# Fitting a helical minibinder to the strands of YabP

The site on sporulation protein YabP, from a Bacillota bacterium, poses a mixed chemical problem. It consists mostly of strands, where greasy side chains lie among charged ones and polar backbone groups. A binder has to cover the greasy patches without stripping water from polar groups and leaving them unpartnered. Everything said here about structures and binding comes from computed predictions, not from measurements.

Target sequence: MAESKIPGTEHKLVLLNQEQMDLSGISRVESFNPEEILLETSLGLLTIKGEGLDMHNLNLERGVVEIAGLVTEIRYSERTAGKRSILEKIFR

Starting binder, 63 residues: SLTREAVRFFERGLQEFSRAEEIVRRAGGEGAEEALREIKRARREFQRRFFELLQLLYALEAQ

Structure prediction before any mutation:
Amino acid sequence: MAESKIPGTEHKLVLLNQEQMDLSGISRVESFNPEEILLETSLGLLTIKGEGLDMHNLNLERGVVEIAGLVTEIRYSERTAGKRSILEKIFR
Amino acid sequence: SLTREAVRFFERGLQEFSRAEEIVRRAGGEGAEEALREIKRARREFQRRFFELLQLLYALEAQ
């Protein structure tokens, strides 16, 4: 039996014509503005940069997001919330 | 949770903006382009204000 009983654990990103992005596996929207969207996925943080970015659909129970606008950068990075953030505070 | 309920409300709002765009696009006619621009502007402001609310809700959960 699959362990994935929490919606959004499988992550997929589909980008059409650099201007329509469909995402799955999104657990949290960290920030949003028309130039930059920061999302938390089951695999880590996802940064989307662009121009005129607009969120057309969001369903965090199903883990899906639909974004329109010109996408210029897609970057994955390590999740910095939680324990790593705590460690940074301690070492300061 | 309050955050989950607020996000659900936001999700429904986004659906209504998309529905409004669809209705205007199907109707067409004079003024449709301006109406679409106004709907997009309103959705963007809705998103911006919700993001501010979301940051507050996340902070409350961290207590």
């Amino acid at each position: 039996m699959a362990e994935s009983k929490i919606p959004g654990t499988e992550h997929k990103l589909v980008l059409l014509n650099q201007e329509q992005m469909d995402l799955s596996g999104i657990s949290r929207v960290e920030s949003f503005n028309p130039e930059e969207i920061l999302l938390e996925t089951s695999l880590g943080l996802l940064t989307i940069k662009g121009e005129g970015l607009d969120m057309h659909n969001l369903n965090l129970e199903r883990g899906v997001v639909e974004i329109a606008g010109l996408v210029t950068e897609i970057r994955y990075s390590e999740r910095t919330a939680g324990k790593r953030s705590i460690l940074e505070k301690i070492f300061r | 949770s309050l955050t989950r309920e607020a996000v659900r409300f936001f999700e429904r709002g986004l659906q209504e903006f998309s529905r409004a765009e669809e209705i205007v696009r199907r109707a067409g006619g004079e003024g449709a382009e301006e109406a679409l621009r106004e709907i997009k502007r309103a959705r963007r402001e809705f998103q911006r204000r919700f993001f501010e609310l979301l940051q507050l809700l996340y902070a409350l959960e961290a207590q």

The binder's first helix lies along target residues Met55 to Leu60. Its second runs from target Gly52 and Asp54 across to the strand spanning Arg28 to Phe32. Each variant makes one edit to the current lead, the best design so far, and is compared with it.

## Histidine in place of Leu14

Can a polar ring replace this leucine on the first helix?

Result: Predicted binding is greatly reduced, and the edit is dropped. Leu14 rests against target Met55 and Asn57, whereas the variant cannot be placed reliably on the target. Histidine probably suits the greasy methionine poorly.

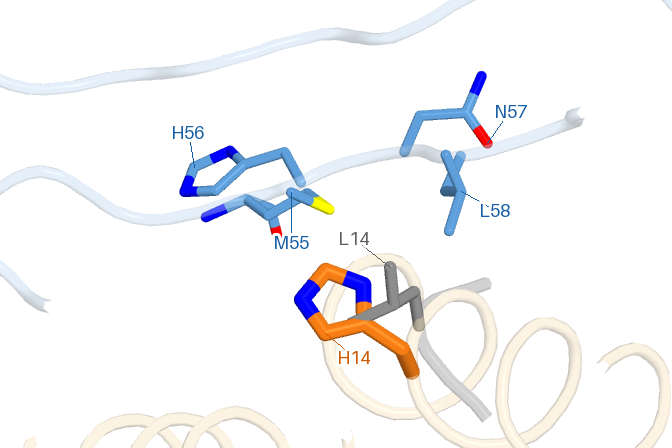
Histidine in place of Leu14, laid onto the earlier design's pose near target Met55, His56, Asn57 and Leu58, with the old side chain gray, the new one orange and the target blue. Only one of the repeated predictions is pictured each time, with dashes for its possible hydrogen bonds; the text follows the consensus of the predictions, so the two can differ.

## Tyrosine in place of Phe10

What does adding a hydroxyl to this first-helix ring do?

Result: It sharply reduces predicted binding, so phenylalanine stays. Phe10 lies against target Leu58, and with tyrosine no dependable binding arrangement emerges. The hydroxyl may lack room or a partner in these nonpolar surroundings.

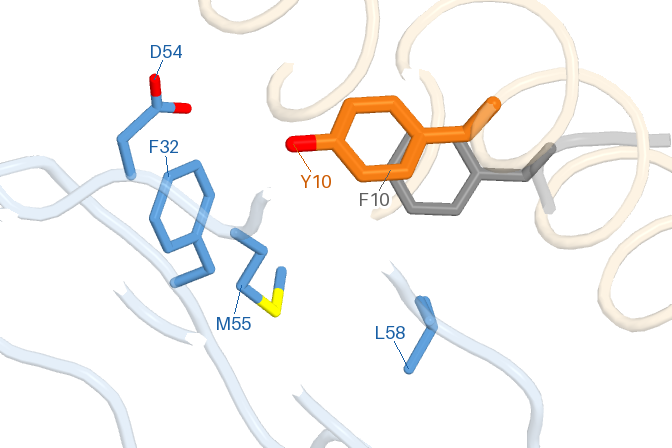
Tyrosine in place of Phe10, with target Phe32, Asp54, Met55 and Leu58.

## Asparagine in place of Phe51

How does a small amide compare with a large ring on the second helix?

Result: Predicted binding is greatly improved, and this variant becomes the current lead. Phe51 only leans on target Ser31. Asn51 sits against target Phe32 and hydrogen-bonds to its backbone, probably satisfying a polar group that a phenyl ring cannot.

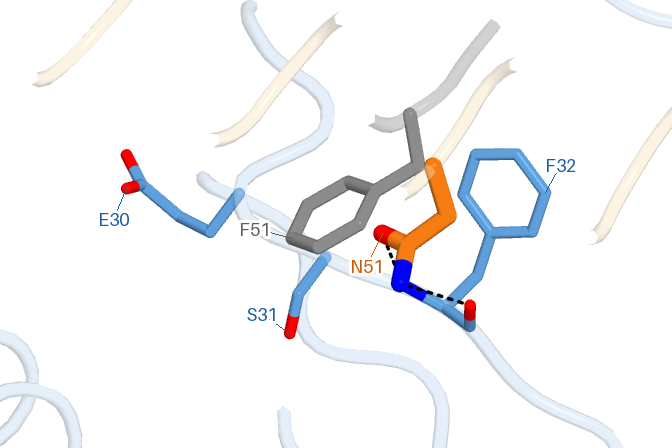
Asparagine in place of Phe51, with target Glu30, Ser31 and Phe32.

## Proline in place of Gln47

What happens with proline within the second helix?

Result: Predicted binding is much reduced, and the edit is discarded. Gln47 touches target Phe32, Asp54 and Met55, hydrogen-bonding to Asp54 and the Met55 backbone. Proline cannot donate hydrogen bonds and tends to bend helices, either of which could explain why the variant's placement is uncertain.

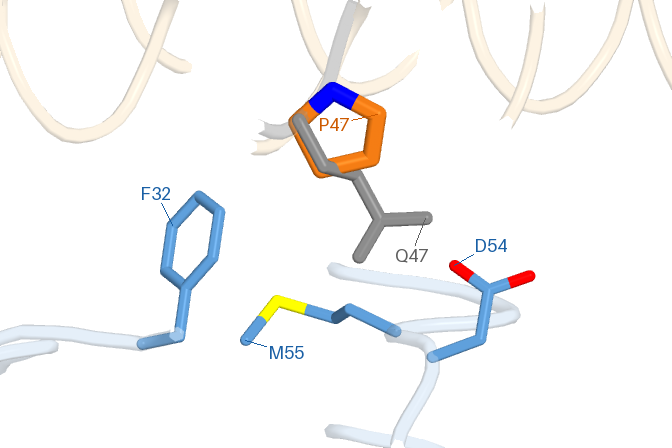
Proline in place of Gln47, with target Phe32, Asp54 and Met55.

## Glutamine in place of Glu11

Does this first-helix position need its charge?

Result: With the neutral amide, predicted binding is reduced, so Glu11 remains. Both residues lie against target Leu58 and Asn59 and hydrogen-bond to the Leu60 backbone. The contacts do not explain the difference, though a carboxylate may be the stronger hydrogen-bond acceptor.

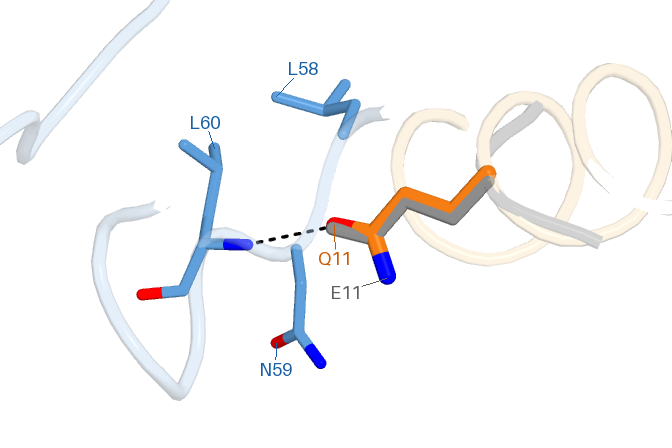
Glutamine in place of Glu11, with target Leu58, Asn59 and Leu60.

## Aspartate in place of Glu61

Does the length of this acid near the end of the second helix matter?

Result: Predicted binding is essentially unchanged, and the current lead stands. Glu61 only grazes target Arg28, and Asp61 makes no lasting contact, so there seems to be little to lose.

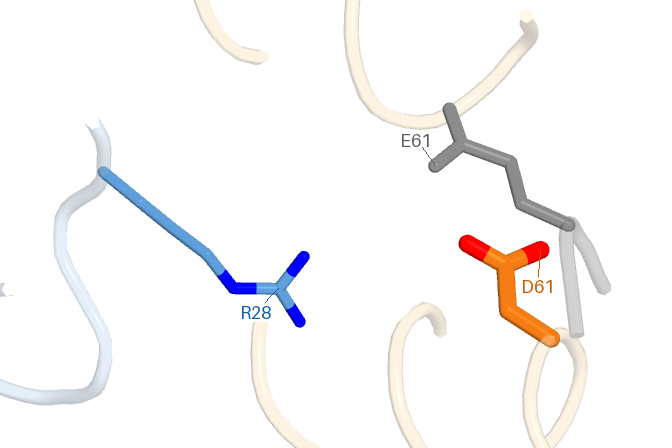
Aspartate in place of Glu61, with target Arg28.

## Isoleucine in place of Glu11

Would a hydrophobic side chain suit a position beside two target leucines?

Result: Predicted binding is severely reduced, and the edit is set aside. The variant has no trustworthy position on the target. Isoleucine cannot reproduce the hydrogen bond from Glu11 to the target Leu60 backbone, and greasiness apparently does not compensate.

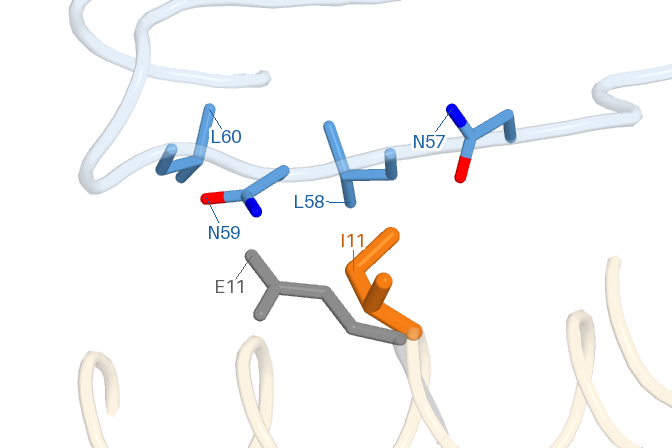
Isoleucine in place of Glu11, laid onto the earlier design's pose near target Asn57, Leu58, Asn59 and Leu60.

## Tryptophan in place of Tyr58

How does a larger aromatic fare late in the second helix?

Result: Predicted binding is reduced by a wide margin, and tyrosine is kept. Tyr58 lies across target Arg28, Val29 and Glu30 and hydrogen-bonds to the Val29 backbone. Trp58 also bonds to that backbone but rests only on Arg28, suggesting that its shape follows the strand less well.

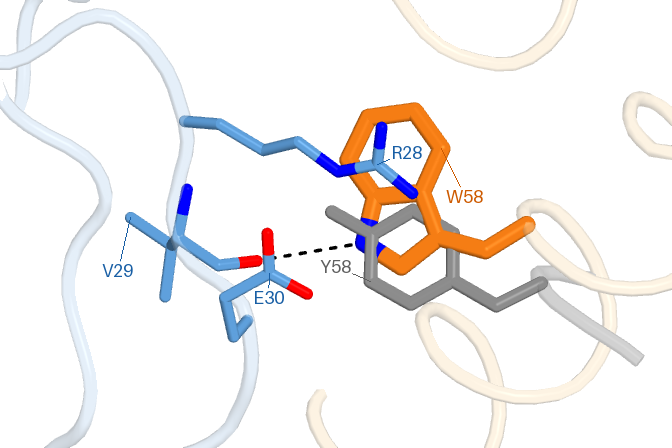
Tryptophan in place of Tyr58, with target Arg28, Val29 and Glu30.

## Aspartate in place of Phe50

Can an acid take over from this second-helix ring?

Result: The edit greatly reduces predicted binding and is not retained. Phe50 meets target Phe32 ring to ring, while the variant yields no convincing complex. Aspartate probably both removes that packing and brings a charge into a greasy spot.

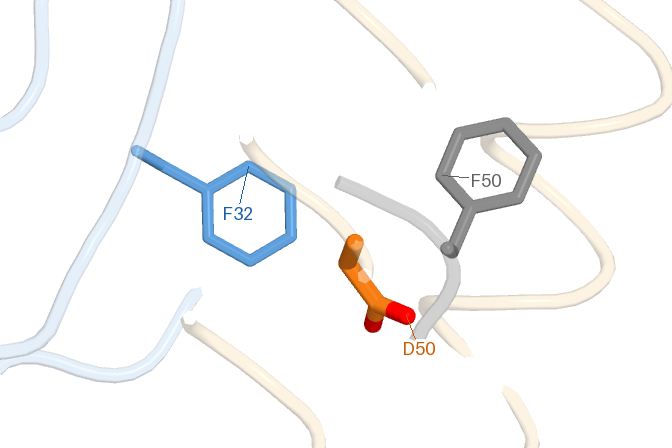
Aspartate in place of Phe50, with target Phe32.

## Histidine in place of Leu14, with Asn51 present

Does histidine behave differently now that the binder carries Asn51?

Result: Predicted binding is again greatly reduced, and leucine stays. Leu14 still contacts target Met55 and Asn57, and the variant is once more placed without confidence. The added hydrogen bond on the other helix does not appear to offset the cost.

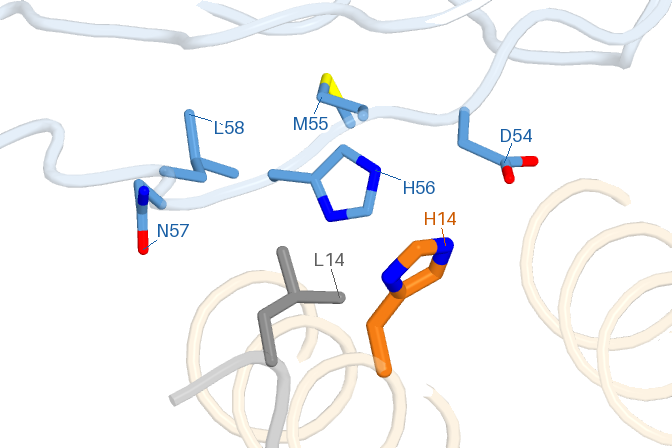
Histidine in place of Leu14, with target Asp54, Met55, His56, Asn57 and Leu58.

## Glutamate in place of Ile23

What comes of putting a charge farther along the first helix?

Result: Predicted binding is improved, and Glu23 joins Asn51 in the current lead. Neither isoleucine nor glutamate touches the target consistently, so contacts offer no explanation. Glutamate might stabilize the helix or favorably shift the binder's overall charge.

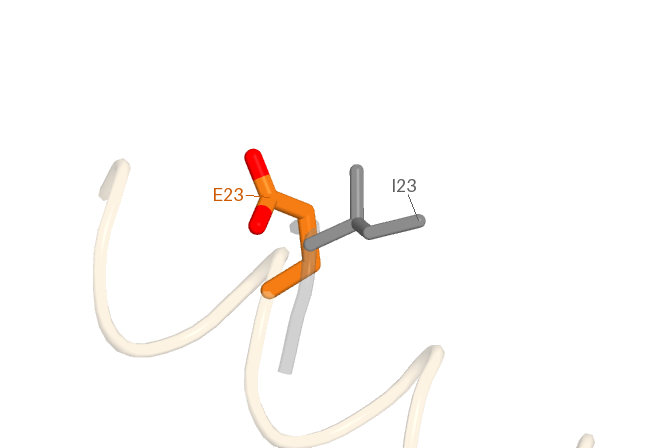
Glutamate in place of Ile23, with no target residue near enough to be drawn.

## Aspartate in place of Tyr58

How does an acid do beside target Arg28?

Result: Predicted binding is strongly reduced, so Tyr58 remains. Asp58 forms a salt bridge with target Arg28, but it also approaches the like charge of target Glu30 and gives up tyrosine's packing and its hydrogen bond to the Val29 backbone. Binder Leu54 loses touch with target Val29 too. The salt bridge seems too little in return.

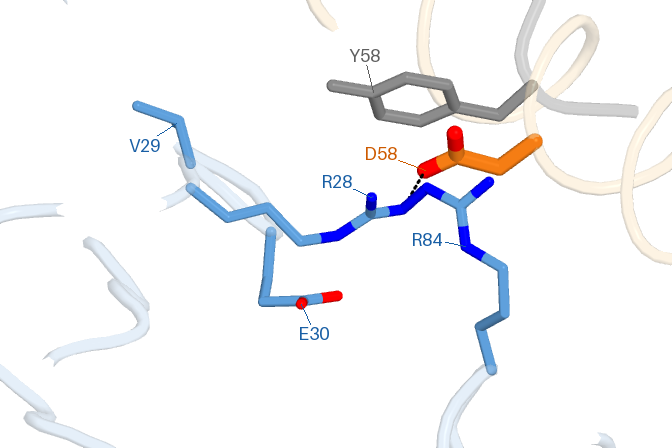
Aspartate in place of Tyr58, with target Arg28, Val29, Glu30 and Arg84.

## Arginine in place of Glu11

What follows from reversing the charge here?

Result: Predicted binding is heavily reduced, with no well-defined complex, and the edit is dropped. Arginine is a hydrogen-bond donor, whereas Glu11 presumably accepts its bond from the target Leu60 backbone. A need for an acceptor would also fit the moderate loss with glutamine and the large one with isoleucine.

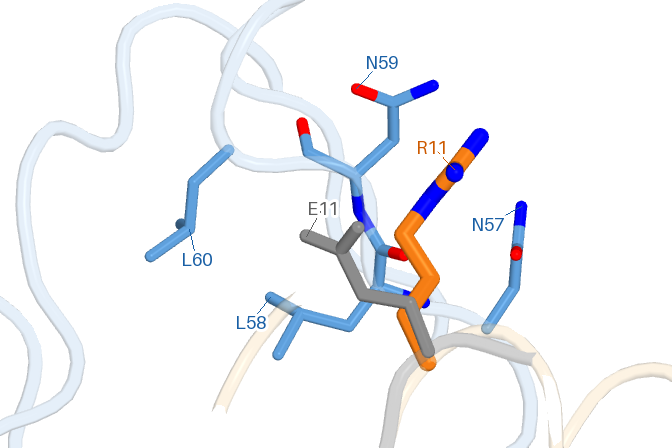
Arginine in place of Glu11, laid onto the earlier design's pose near target Asn57, Leu58, Asn59 and Leu60.

## Isoleucine in place of Gln55

Can a branched hydrocarbon replace this second-helix amide?

Result: Predicted binding is far reduced, and glutamine is retained. Gln55 hydrogen-bonds to the backbone of target Glu30, while Ile55 makes no persistent contact. Binder Phe10 also parts from target Met55, hinting that the lost bond helps seat the whole binder.

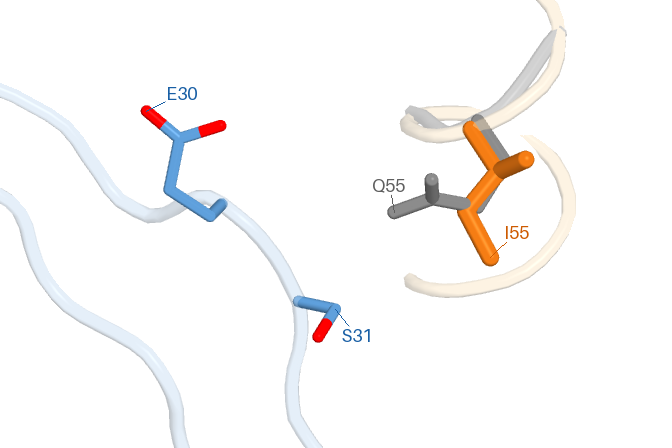
Isoleucine in place of Gln55, with target Glu30 and Ser31.

## Asparagine in place of Gln47

What if this amide is one carbon shorter?

Result: Predicted binding is improved, and Asn47 is carried forward with Glu23 and Asn51. It keeps the hydrogen bonds to target Asp54 and the Met55 backbone and still rests on Phe32 and Met55, though no longer on Asp54. Elsewhere, binder Ser18 loses a hydrogen bond to the target His56 backbone, and binder Arg44 its salt bridge with Asp54. The contacts alone do not explain the gain, but a shorter side chain may be easier to hold in position.

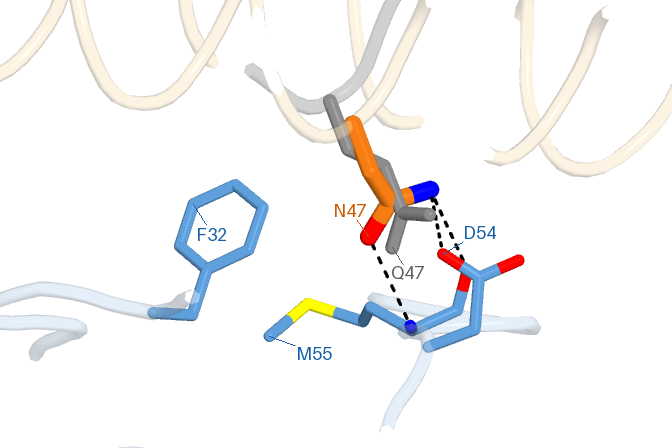
Asparagine in place of Gln47, with target Phe32, Asp54 and Met55.

## Leucine in place of Asn51

Will a nonpolar side chain of similar size serve here?

Result: Predicted binding is greatly reduced, so Asn51 stays. Leu51 still touches target Phe32 but cannot hydrogen-bond to its backbone. Since the original phenylalanine also lacks that bond and fares much worse than asparagine, the amide is probably what counts.

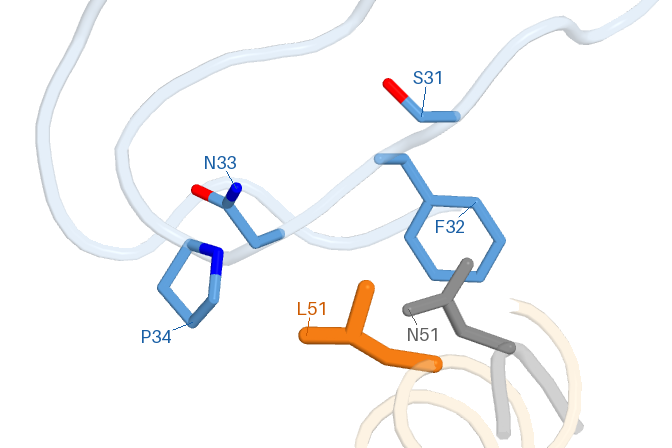
Leucine in place of Asn51, with target Ser31, Phe32, Asn33 and Pro34.

## Phenylalanine in place of Leu14

How does a larger hydrophobic side chain fit this position?

Result: Predicted binding is reduced, and the edit is not kept. Leu14 now covers target Met55, His56 and Asn57, whereas Phe14 touches Met55 and Leu58. The binder's Ser18 and Arg44 bonds return and its Phe50 reaches target Met55. However, binder Phe10 leaves target Phe32 and Leu58, and binder Arg43 loses its salt bridge with Asp54. The ring seems to crowd its neighbors.

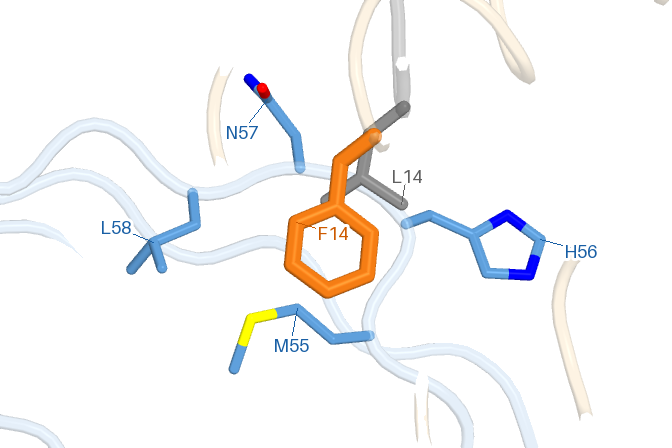
Phenylalanine in place of Leu14, with target Met55, His56, Asn57 and Leu58.

## Valine in place of Leu14

And how does a smaller one fit?

Result: Valine also reduces predicted binding, leaving the current lead as it is. Val14 touches target His56 and Asn57 but not Met55. The Ser18 and Arg44 bonds return and binder Arg44 meets target Pro34, while the salt bridge from binder Arg43 to target Asp54 disappears. Both hydrophobic replacements cost less than histidine, suggesting that polarity hurts more here than imperfect size.

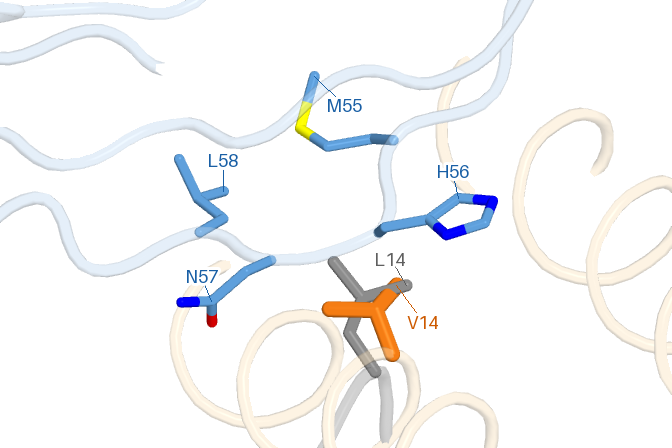
Valine in place of Leu14, with target Met55, His56, Asn57 and Leu58.

## Glutamate in place of Arg44

Does the sign of this second-helix charge matter?

Result: Predicted binding is about the same, and Arg44 is kept. Arginine lies against target Gly52 and hydrogen-bonds to its backbone. Glu44 does neither and sits near the like charge of target Asp54. The contacts would suggest a loss, so perhaps water softens these interactions.

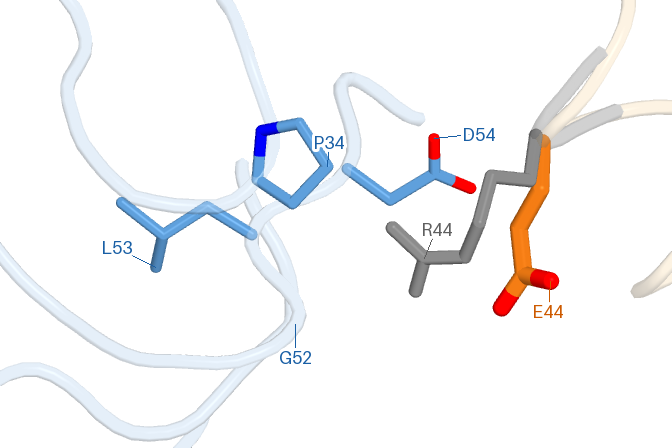
Glutamate in place of Arg44, with target Pro34, Gly52, Leu53 and Asp54.

## The final design

The best design overall carries glutamate in place of Ile23, asparagine in place of Gln47 and asparagine in place of Phe51. Its predicted binding is greatly improved over the start, and its interface is modelled with confidence.

Final sequence: SLTREAVRFFERGLQEFSRAEEEVRRAGGEGAEEALREIKRARREFNRRFNELLQLLYALEAQ

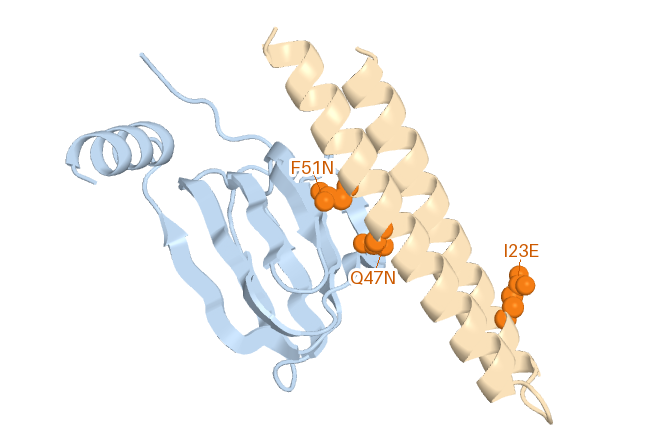
The whole final complex, with the target pale blue, the binder pale orange and the side chains that differ from the start as orange spheres.

## What this target wants from a binder

The predictions favor side chains that hydrogen-bond to the target's backbone. Binder Asn47 pairs with target Met55, Asn51 with Phe32, Gln55 with Glu30, Tyr58 with Val29, and Glu11 with Leu60. The form matters too, with a short amide preferred at 47, tyrosine over tryptophan at 58, and the acid over its amide at 11.

They also favor a closely fitted hydrophobic patch: binder Phe10 against target Phe32, Met55 and Leu58, Phe50 against Phe32, and Leu14 along Met55 to Asn57. Binder Val7, Arg43 and Leu54 contact the target as well but go untested. Positions 44 and 61 tolerate the edits tried, and glutamate is favored over isoleucine at 23, away from the target.

The predictions argue against added polarity at binder positions 10, 14 and 50, hydrocarbon side chains at 11, 51 and 55, arginine at 11, proline at 47, and trading Tyr58 for a salt bridge.